Designing a nanobody against a nuclear transport factor 2 family protein

A binder for this nuclear transport factor 2 family protein from Hyphomicrobiales faces a mixed chemical problem. The site combines aromatic and aliphatic side chains, which favor burial, with charged groups and exposed backbone, which need water or a polar partner.

Target: MAKMDMDGLWMVERAFWLDGVEAYEANLHDEAVMVFPGLGILDREAIIDSIRHAPRWTQLEMSDQRAITAGTTAVLAYAAEGRREGAEPYRARCISTYVKRPEGWRMISHQQTPV

Starting nanobody: QVQLVESGGGLVQAGDSLRLSCAASGRTSGRHPMGWFRQALGKEREFVAVISWKGDNTYYTDSVKGRFTISRDNAKNTVYLQMNSLKPEDTAVYYCARIWLRMGFDVRSPDNVEYWGQGTQVTVSS

The predicted pose of the binder on its target:
């Protein structure tokens, strides 16, 4: 039903891995939280400050993708494999929740389970 | 252009306590997680502990959980590792680390360390 909107959200999800801090500034909800492996729960301010100088993933493979919509909420679940120069490949199962705002969709939560 | 300088290492007996300090200088702006890694002779550098910028989230490797406590004082740009009930297996060079964070990063991986300290030796004799 909302498959074209879902393709846009999958591109935003990829941008959180592959793009710079501007993607986070544009796509994070004001109340967003992320749960990071080995660190716990961070709010939007902490996320933005932490990512500003971090290297980007240069390759991202997504599989087992599931998208669920409920009114103005969308949930993306997927398996990820990220690669970048100077690091071992990273594998995790992920879930992200987006809410629709007048200005567009915004990510309100994200969690990773390393595999 | 950040320098991390560890202090507080030394030679102690099993069961003793030590407190390590890591002072950051230079361009210390930004709200980064900080952590401790260690490297025993002949071993790879391994994760010990990490603390979020606000200090409200911490994580420890299993072998030190309940014995070690990481903390930070952002006014002093300093991170601490309180090490209690030390064991000979804790013998290593301890490195302070400033850690990058973004989606897909695991803070326990040395691959995600932005700056390393010079290291301080901790030796625990039986």
């Amino acid at each position: 039903m909302a498959k074209m909107d879902m393709d846009g959200l999958w591109m935003v999800e990829r941008a959180f891995w592959l793009d710079g801090v501007e993607a986070y500034e544009a796509n994070l909800h004001d109340e967003a939280v992320m749960v990071f492996p080995g660190l716990g729960i961070l709010d939007r301010e902490a996320i933005i400050d932490s990512i500003r100088h971090a290297p980007r993933w240069t390759q991202l493979e997504m599989s087992d993708q599931r998208a669920i919509t409920a009114g103005t909420t969308a949930v993306l679940a997927y398996a990820a494999e990220g690669r970048r120069e100077g690091a071992e490949p990273y594998r995790a199962r992920c879930i992200s929740t987006y809410v629709k705002r007048p200005e567009g969709w915004r990510m309100i939560s994200h969690q990773q389970t390393p595999v | 252009q950040v320098q991390l300088v560890e202090s507080g290492g030394g030679l102690v007996q099993a069961g003793d306590s030590l407190r390590l300090s890591c002072a950051a200088s230079g361009r210390t702006s930004g709200r980064h997680p900080m952590g401790w890694f260690r490297q025993a002779l002949g071993k790879e550098r391994e994760f010990v502990a990490v603390i979020s910028w606000k200090g409200d989230n911490t994580y420890y490797t299993d072998s030190v959980k309940g014995r070690f406590t990481i903390s930070r004082d952002n006014a002093k740009n300093t991170v601490y590792l309180q090490m209690n009930s030390l064991k000979p297996e804790d013998t290593a060079v301890y490195y302070c680390a400033r850690i990058w964070l973004r989606m897909g990063f695991d803070v326990r991986s040395p691959d995600n360390v932005e700056y390393w300290g010079q290291g301080t030796q901790v030796t625990v004799s039986s």

Numbering is sequential along each chain, with no antibody scheme applied. Mutations are always in the nanobody, whose binding loops are CDR1, CDR2 and CDR3. Every structure and every verdict on binding comes from computation, not measurement.

1. What happens with p.Trp100Ile/p.Leu101Val in CDR3? Trp100 lies against target Ala54 and Pro55 and hydrogen-bonds to the His53 backbone, while Leu101 touches target Phe36, Leu39, Leu42 and Ser50. The candidate scores far below the starting design. No reliable pose emerges, leaving the cause unexplained.

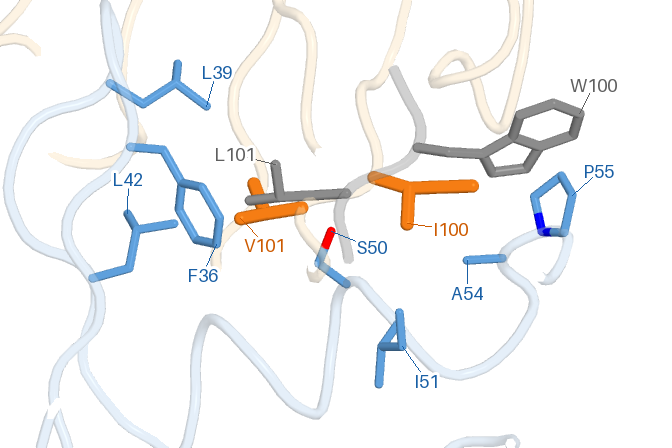
Mutations p.Trp100Ile/p.Leu101Val near target Phe36, Leu39 and Ala54, with old side chains gray, new ones orange and target residues blue. Only one of the repeated predictions is pictured each time, with dashes for its possible hydrogen bonds; the text counts only contacts that most of the models share.

2. How does p.Lys54Arg/p.Gly104Ala fare? Lys54 in CDR2 forms a salt bridge with target Asp43, and the backbone of Gly104 in CDR3 hydrogen-bonds to target Gln112. This pair scores far below the start, with its placement uncertain. Arginine preserves the charge, so suspicion falls on alanine, which may crowd or stiffen the loop.

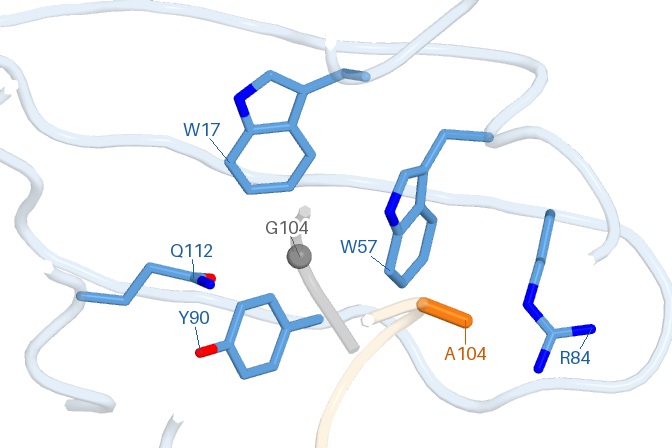
Mutation p.Gly104Ala, overlaid on the earlier pose, near target Trp57 and Gln112.

3. What follows from replacing CDR3's aspartates through p.Asp106Tyr/p.Asp111Arg? Asp106 rests on target Pro37; Asp111 touches target Ala87 and makes backbone-mediated hydrogen bonds with Arg84 and Glu88. The result scores far below the start and yields no dependable complex. A positive charge beside target Arg84 could be unfavorable, as could tyrosine's bulk.

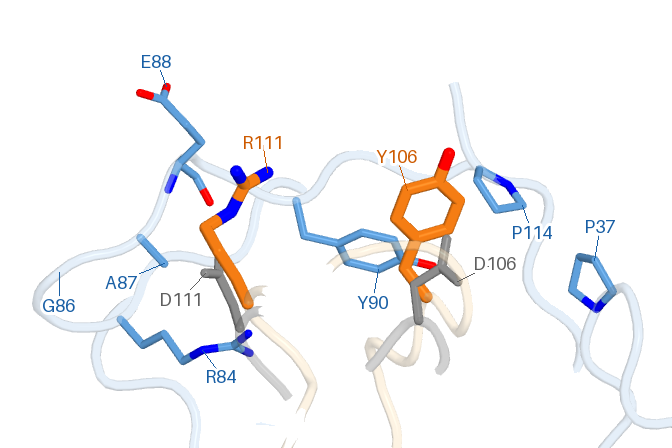
Mutations p.Asp106Tyr/p.Asp111Arg near target Pro37, Arg84 and Glu88.

4. Where does p.Leu101Gly/p.Arg108Gln lead? Leu101 covers the target's Phe36, Leu39 and Leu42 patch, and Arg108 in CDR3 meets target Gly38. Against the start, it scores far below. No pose is trustworthy, but glycine would plausibly leave that greasy patch uncovered.

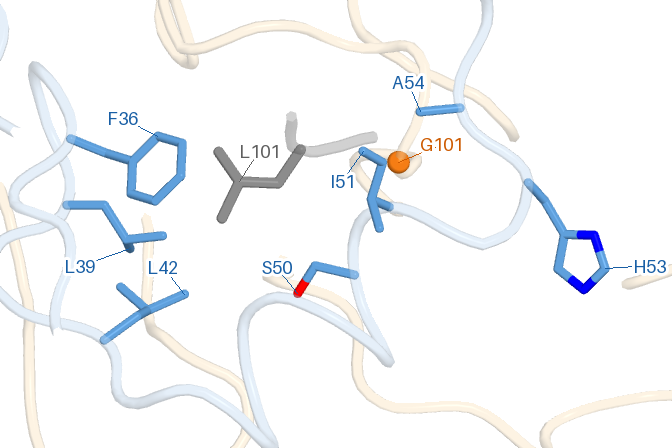
Mutation p.Leu101Gly, overlaid on the earlier pose, near target Phe36, Leu39 and Leu42.

5. What about p.His32Phe/p.Ser52Asn/p.Trp100Asn/p.Leu101Val? His32 in CDR1 only grazes target Asp49 and Ser50, Ser52 in CDR2 touches target Leu39, and Trp100 and Leu101 sit as in candidate 1. The combination scores above the start and becomes the best design so far. Phe32 now presses against Asp49 and Ser50, Asn52 hydrogen-bonds to the Leu39 backbone, and Asn100 contacts Ser50 and Ala54. Val101 keeps leucine's partners and adds a backbone hydrogen bond to Ser50. These gains may outweigh the loss of nanobody Lys54's salt bridge, though no single mutation can take the credit.

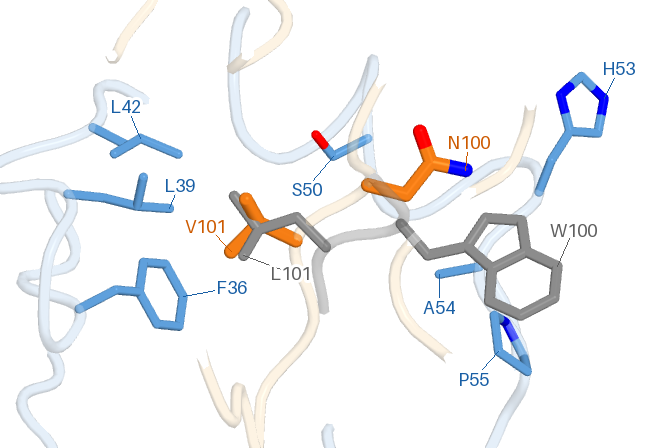
Mutations p.Trp100Asn/p.Leu101Val near target Leu39, Ser50 and Ala54.

6. How does this design respond to p.Val101Trp/p.Gly104Ile? Val101 occupies the target's Phe36 patch, and Gly104 retains its backbone bond to target Gln112. The candidate scores far below the best design so far and has no credible pose. Both replacements add considerable volume, which the buried loop may be unable to accommodate.

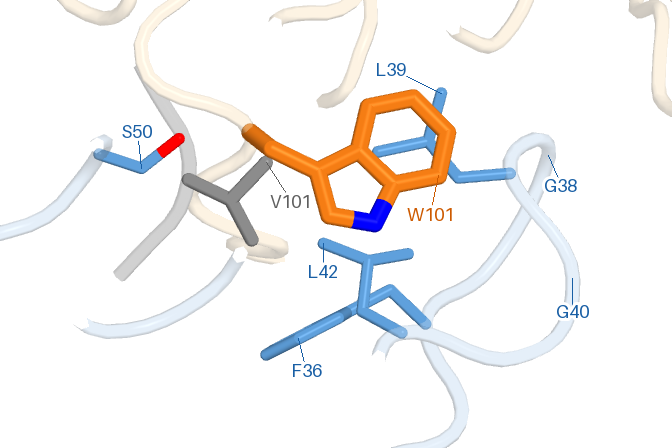
Mutation p.Val101Trp, overlaid on the earlier pose, near target Phe36, Leu39 and Leu42.

7. What does p.Gly104Pro/p.Phe105Leu do? Beside Gly104 and its bond to target Gln112, Phe105 now lies on target Phe36 and Leu39, its backbone bonding to Tyr90 and Gln112. The pair scores far below candidate 5, without a convincing pose. Proline restricts the backbone and lacks an amide hydrogen, while leucine gives up the aromatic ring; either could disrupt the fit.

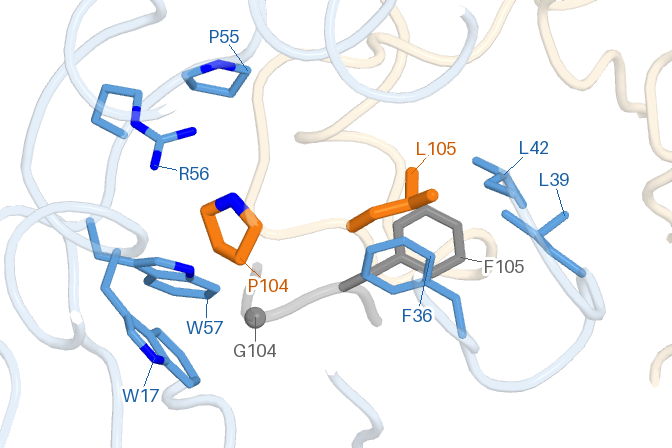
Mutations p.Gly104Pro/p.Phe105Leu, overlaid on the earlier pose, near target Trp17, Phe36 and Trp57.

8. How does CDR3 take p.Arg102Gly/p.Phe105Asn? Arg102 runs along target Ala54, Pro55 and Trp57, bonding to the Pro55 backbone, and Phe105 covers target Phe36 and Leu39. This version scores far below the best design so far. Its placement is unresolved, but both mutations remove nonpolar surface that probably helps seat the loop.

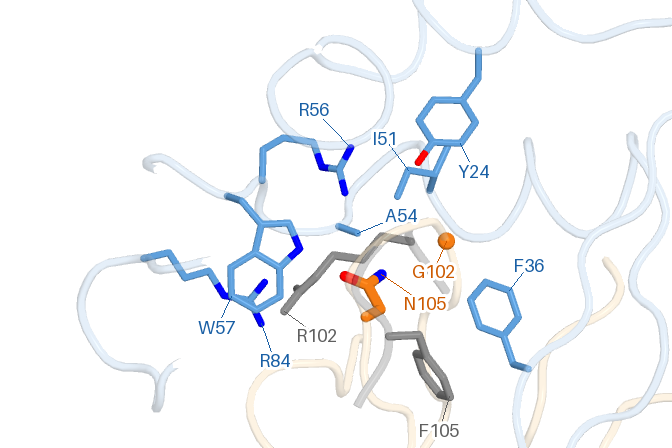
Mutations p.Arg102Gly/p.Phe105Asn near target Phe36, Ala54 and Trp57.

9. What comes of p.Gly30His/p.Asn52Pro? Gly30 in CDR1 just brushes target Asp49, and Asn52 hydrogen-bonds to the target's Leu39 backbone. The candidate scores far below candidate 5, and no reliable complex forms in the model. Proline cannot donate that bond and may distort CDR2, although histidine could also contribute.

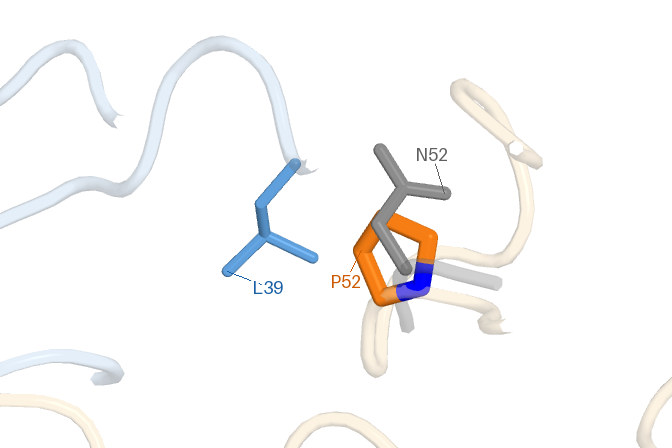
Mutation p.Asn52Pro near target Leu39.

10. What is the effect of p.Asn100Ile/p.Arg108Asp? Asn100 touches target Ser50 and Ala54, while Arg108 by now has no persistent partner. This pair scores above candidate 5 and is carried forward. Ile100 contacts target His53 and Ala54, nanobody Phe32 also reaches His53, and Asp108 stays unengaged. Nonpolar packing on this helix is a likely benefit, though the charge reversal might act indirectly. Ile100 and Val101 also appeared together in candidate 1, so their effect evidently depends on the surrounding sequence.

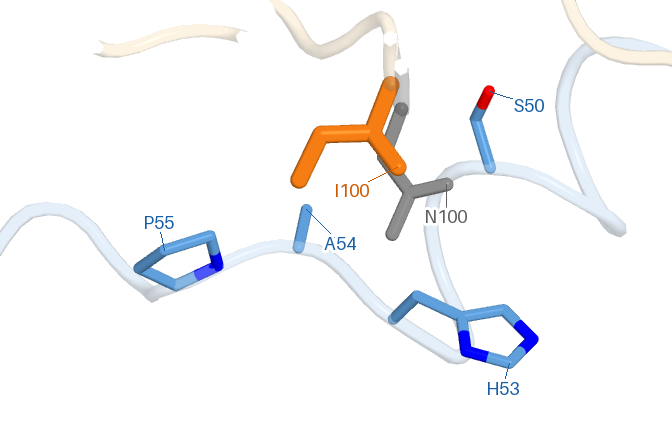
Mutation p.Asn100Ile near target Ser50, His53 and Ala54.

11. How does p.Arg31His/p.Phe32His/p.Asn57Asp/p.Met103Tyr compare? Arg31 in CDR1 forms salt bridges with target Asp43 and Glu45, and Phe32 covers target Asp49, Ser50 and His53. Asn57 in CDR2 touches target Leu39 and Gly40, while Met103 in CDR3 nestles among target Phe16, Trp17, Met107 and His110. The set scores far below candidate 10. Asp57 gains a hydrogen bond to the Gly40 backbone, and Tyr103 bonds to target Glu13, Ser96 and His110. However, His31 loses the salt bridges and His32 hardly reaches the helix. Those losses, or the cost of burying a hydroxyl, may outweigh the new bonds.

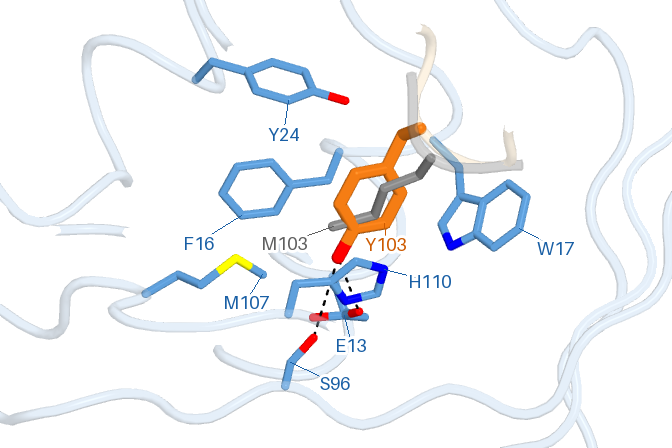
Mutation p.Met103Tyr among target Glu13, Phe16, Trp17, Ser96 and His110.

12. What happens to CDR1 with p.Gly30Phe/p.Phe32Tyr? Gly30 skims target Asp49, and Phe32 lies along target Asp49, Ser50 and His53. The candidate scores far below the best design so far. Phe30 finds no lasting partner, and Tyr32 bonds to the Asp49 backbone and touches Ser50 but leaves His53. Nanobody Arg31 also loses its Asp43 bridge and its backbone bond to Asp49, suggesting that the loop has shifted.

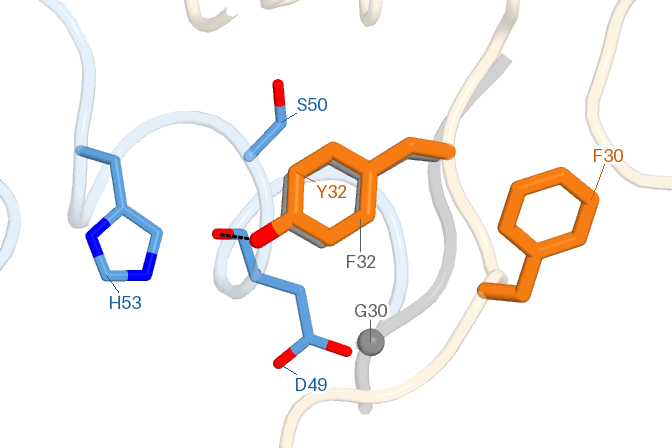
Mutations p.Gly30Phe/p.Phe32Tyr near target Asp49, Ser50 and His53.

13. Where does p.Gly30His/p.Met103Val land? Gly30 is at the edge of target Asp49, and Met103 fills the pocket lined by target Phe16, Trp17, Met107 and His110. It scores far below candidate 10. His30 makes no stable contact, and nanobody Arg31 again loses its backbone bond to Asp49. Val103 gains target Tyr24 and Met34 but no longer reaches Met107. A disturbed CDR1 or a poorer pocket fit could be responsible.

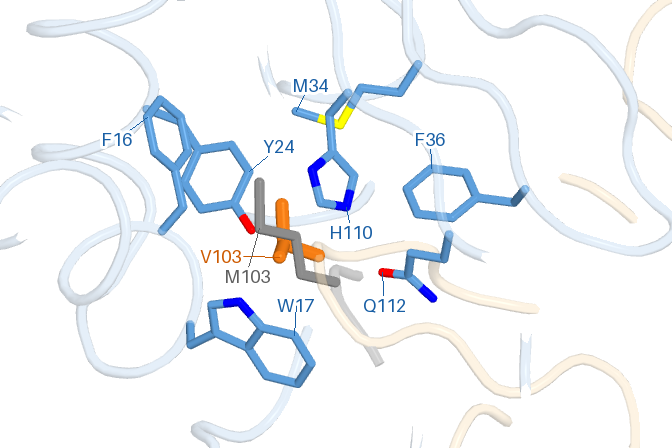
Mutation p.Met103Val among target Phe16, Trp17, Tyr24 and Met34.

14. What does p.Ile100Val/p.Arg102Met bring? Ile100 touches target His53 and Ala54, and Arg102 contacts Ala54 while lying near the target's positively charged Arg84. The pair scores above candidate 10, making it the best design so far. Val100 spans target Ser50, His53 and Ala54, and Met102 settles on Ala54, Pro55 and Trp57. Methionine plausibly supplies a long, flexible chain without the charge repulsion, though valine's share cannot be separated.

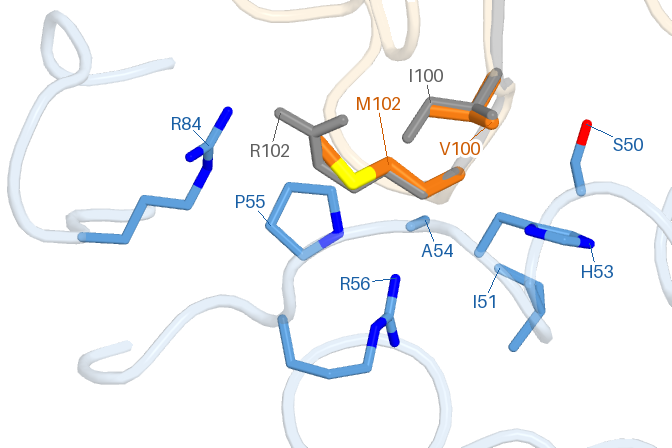
Mutations p.Ile100Val/p.Arg102Met near target His53, Ala54, Pro55 and Arg84.

15. How does p.Arg31Tyr/p.Val50Thr/p.Val101Phe/p.Asp106Ile perform? Arg31 pairs with target Glu45, Val50 in CDR2 touches target Leu39, Val101 covers target Phe36, Leu39 and Leu42, and Asp106 rests on target Tyr90. Together they score far below candidate 14. Tyr31 replaces the salt bridge with a hydrogen bond, and Ile106 keeps Tyr90. Thr50 and Phe101 both lose Leu39, although the ring reaches target Ile51. Weaker charge pairing and a looser hold on Leu39 are plausible causes.

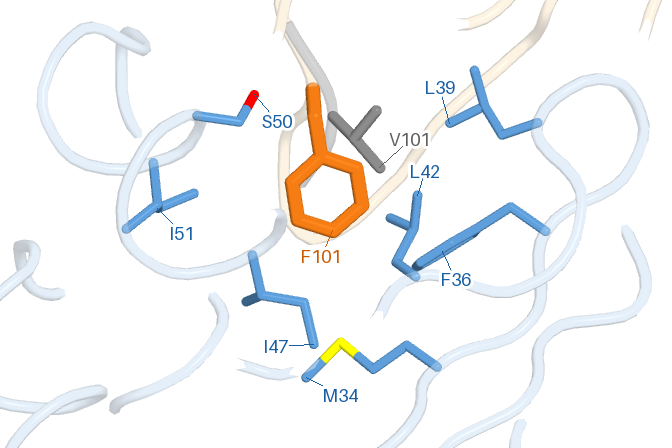
Mutation p.Val101Phe near target Phe36, Leu39, Leu42 and Ile51.

16. What results from p.Gly30Ile/p.Glu114Thr? Gly30 only borders target Asp49, while Glu114 in CDR3 lies against target His53 and hydrogen-bonds to it. This candidate scores far below the best design so far. Ile30 has no regular partner, Thr114 scarcely reaches His53, and nanobody Arg31 loses its backbone bond to Asp49. Threonine is probably too short, and CDR1 may rely on glycine's flexibility.

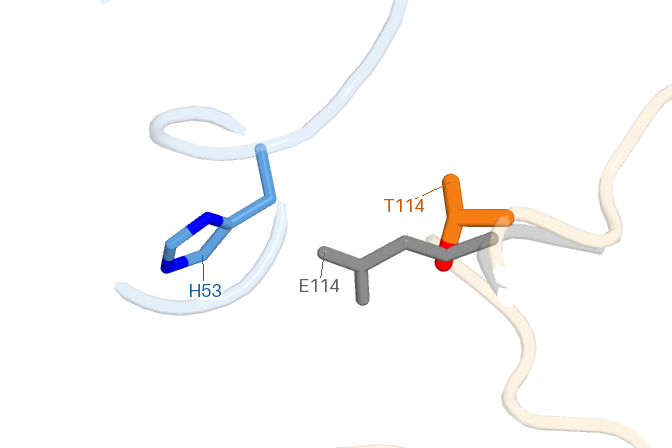
Mutation p.Glu114Thr near target His53.

The overall best is candidate 14, which scores far above the start and has a confidently predicted interface. It carries p.His32Phe/p.Ser52Asn/p.Trp100Val/p.Leu101Val/p.Arg102Met/p.Arg108Asp.

Final nanobody: QVQLVESGGGLVQAGDSLRLSCAASGRTSGRFPMGWFRQALGKEREFVAVINWKGDNTYYTDSVKGRFTISRDNAKNTVYLQMNSLKPEDTAVYYCARIVVMMGFDVDSPDNVEYWGQGTQVTVSS

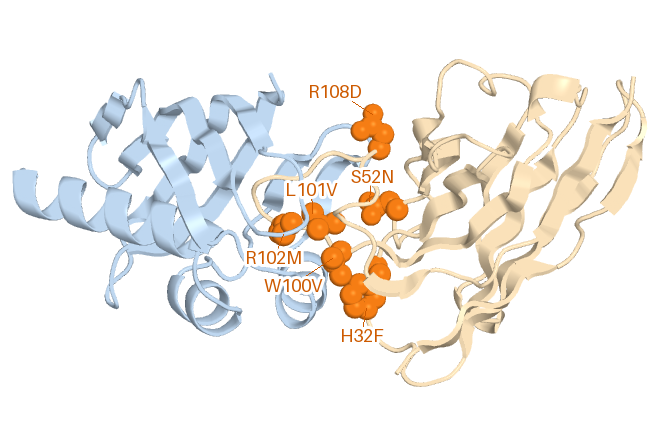
The final complex, with the target pale blue, the nanobody pale orange and side chains that differ from the start as orange spheres.

For this target, the predictions favor a nonpolar CDR3 core. Compact Val100 lies on the target helix around His53, Val101 and aromatic Phe105 cover target Phe36 and Leu39, uncharged Met102 meets target Pro55 and Trp57, and Met103 fills the pocket at target Phe16 and Trp17. Around this core, they favor nonpolar Phe32 against the same helix and Val50 on Leu39. Polar side chains suit specific target partners: Arg31 with Glu45, Asn52 with the Leu39 backbone, Asp111 near Arg84, and Glu114 with His53.

The predictions disfavor replacing nanobody Gly30 or Gly104, putting glycine or a large ring at position 101, and placing positive charge near target Arg84. Because mutations always came in groups, each of these preferences remains an inference.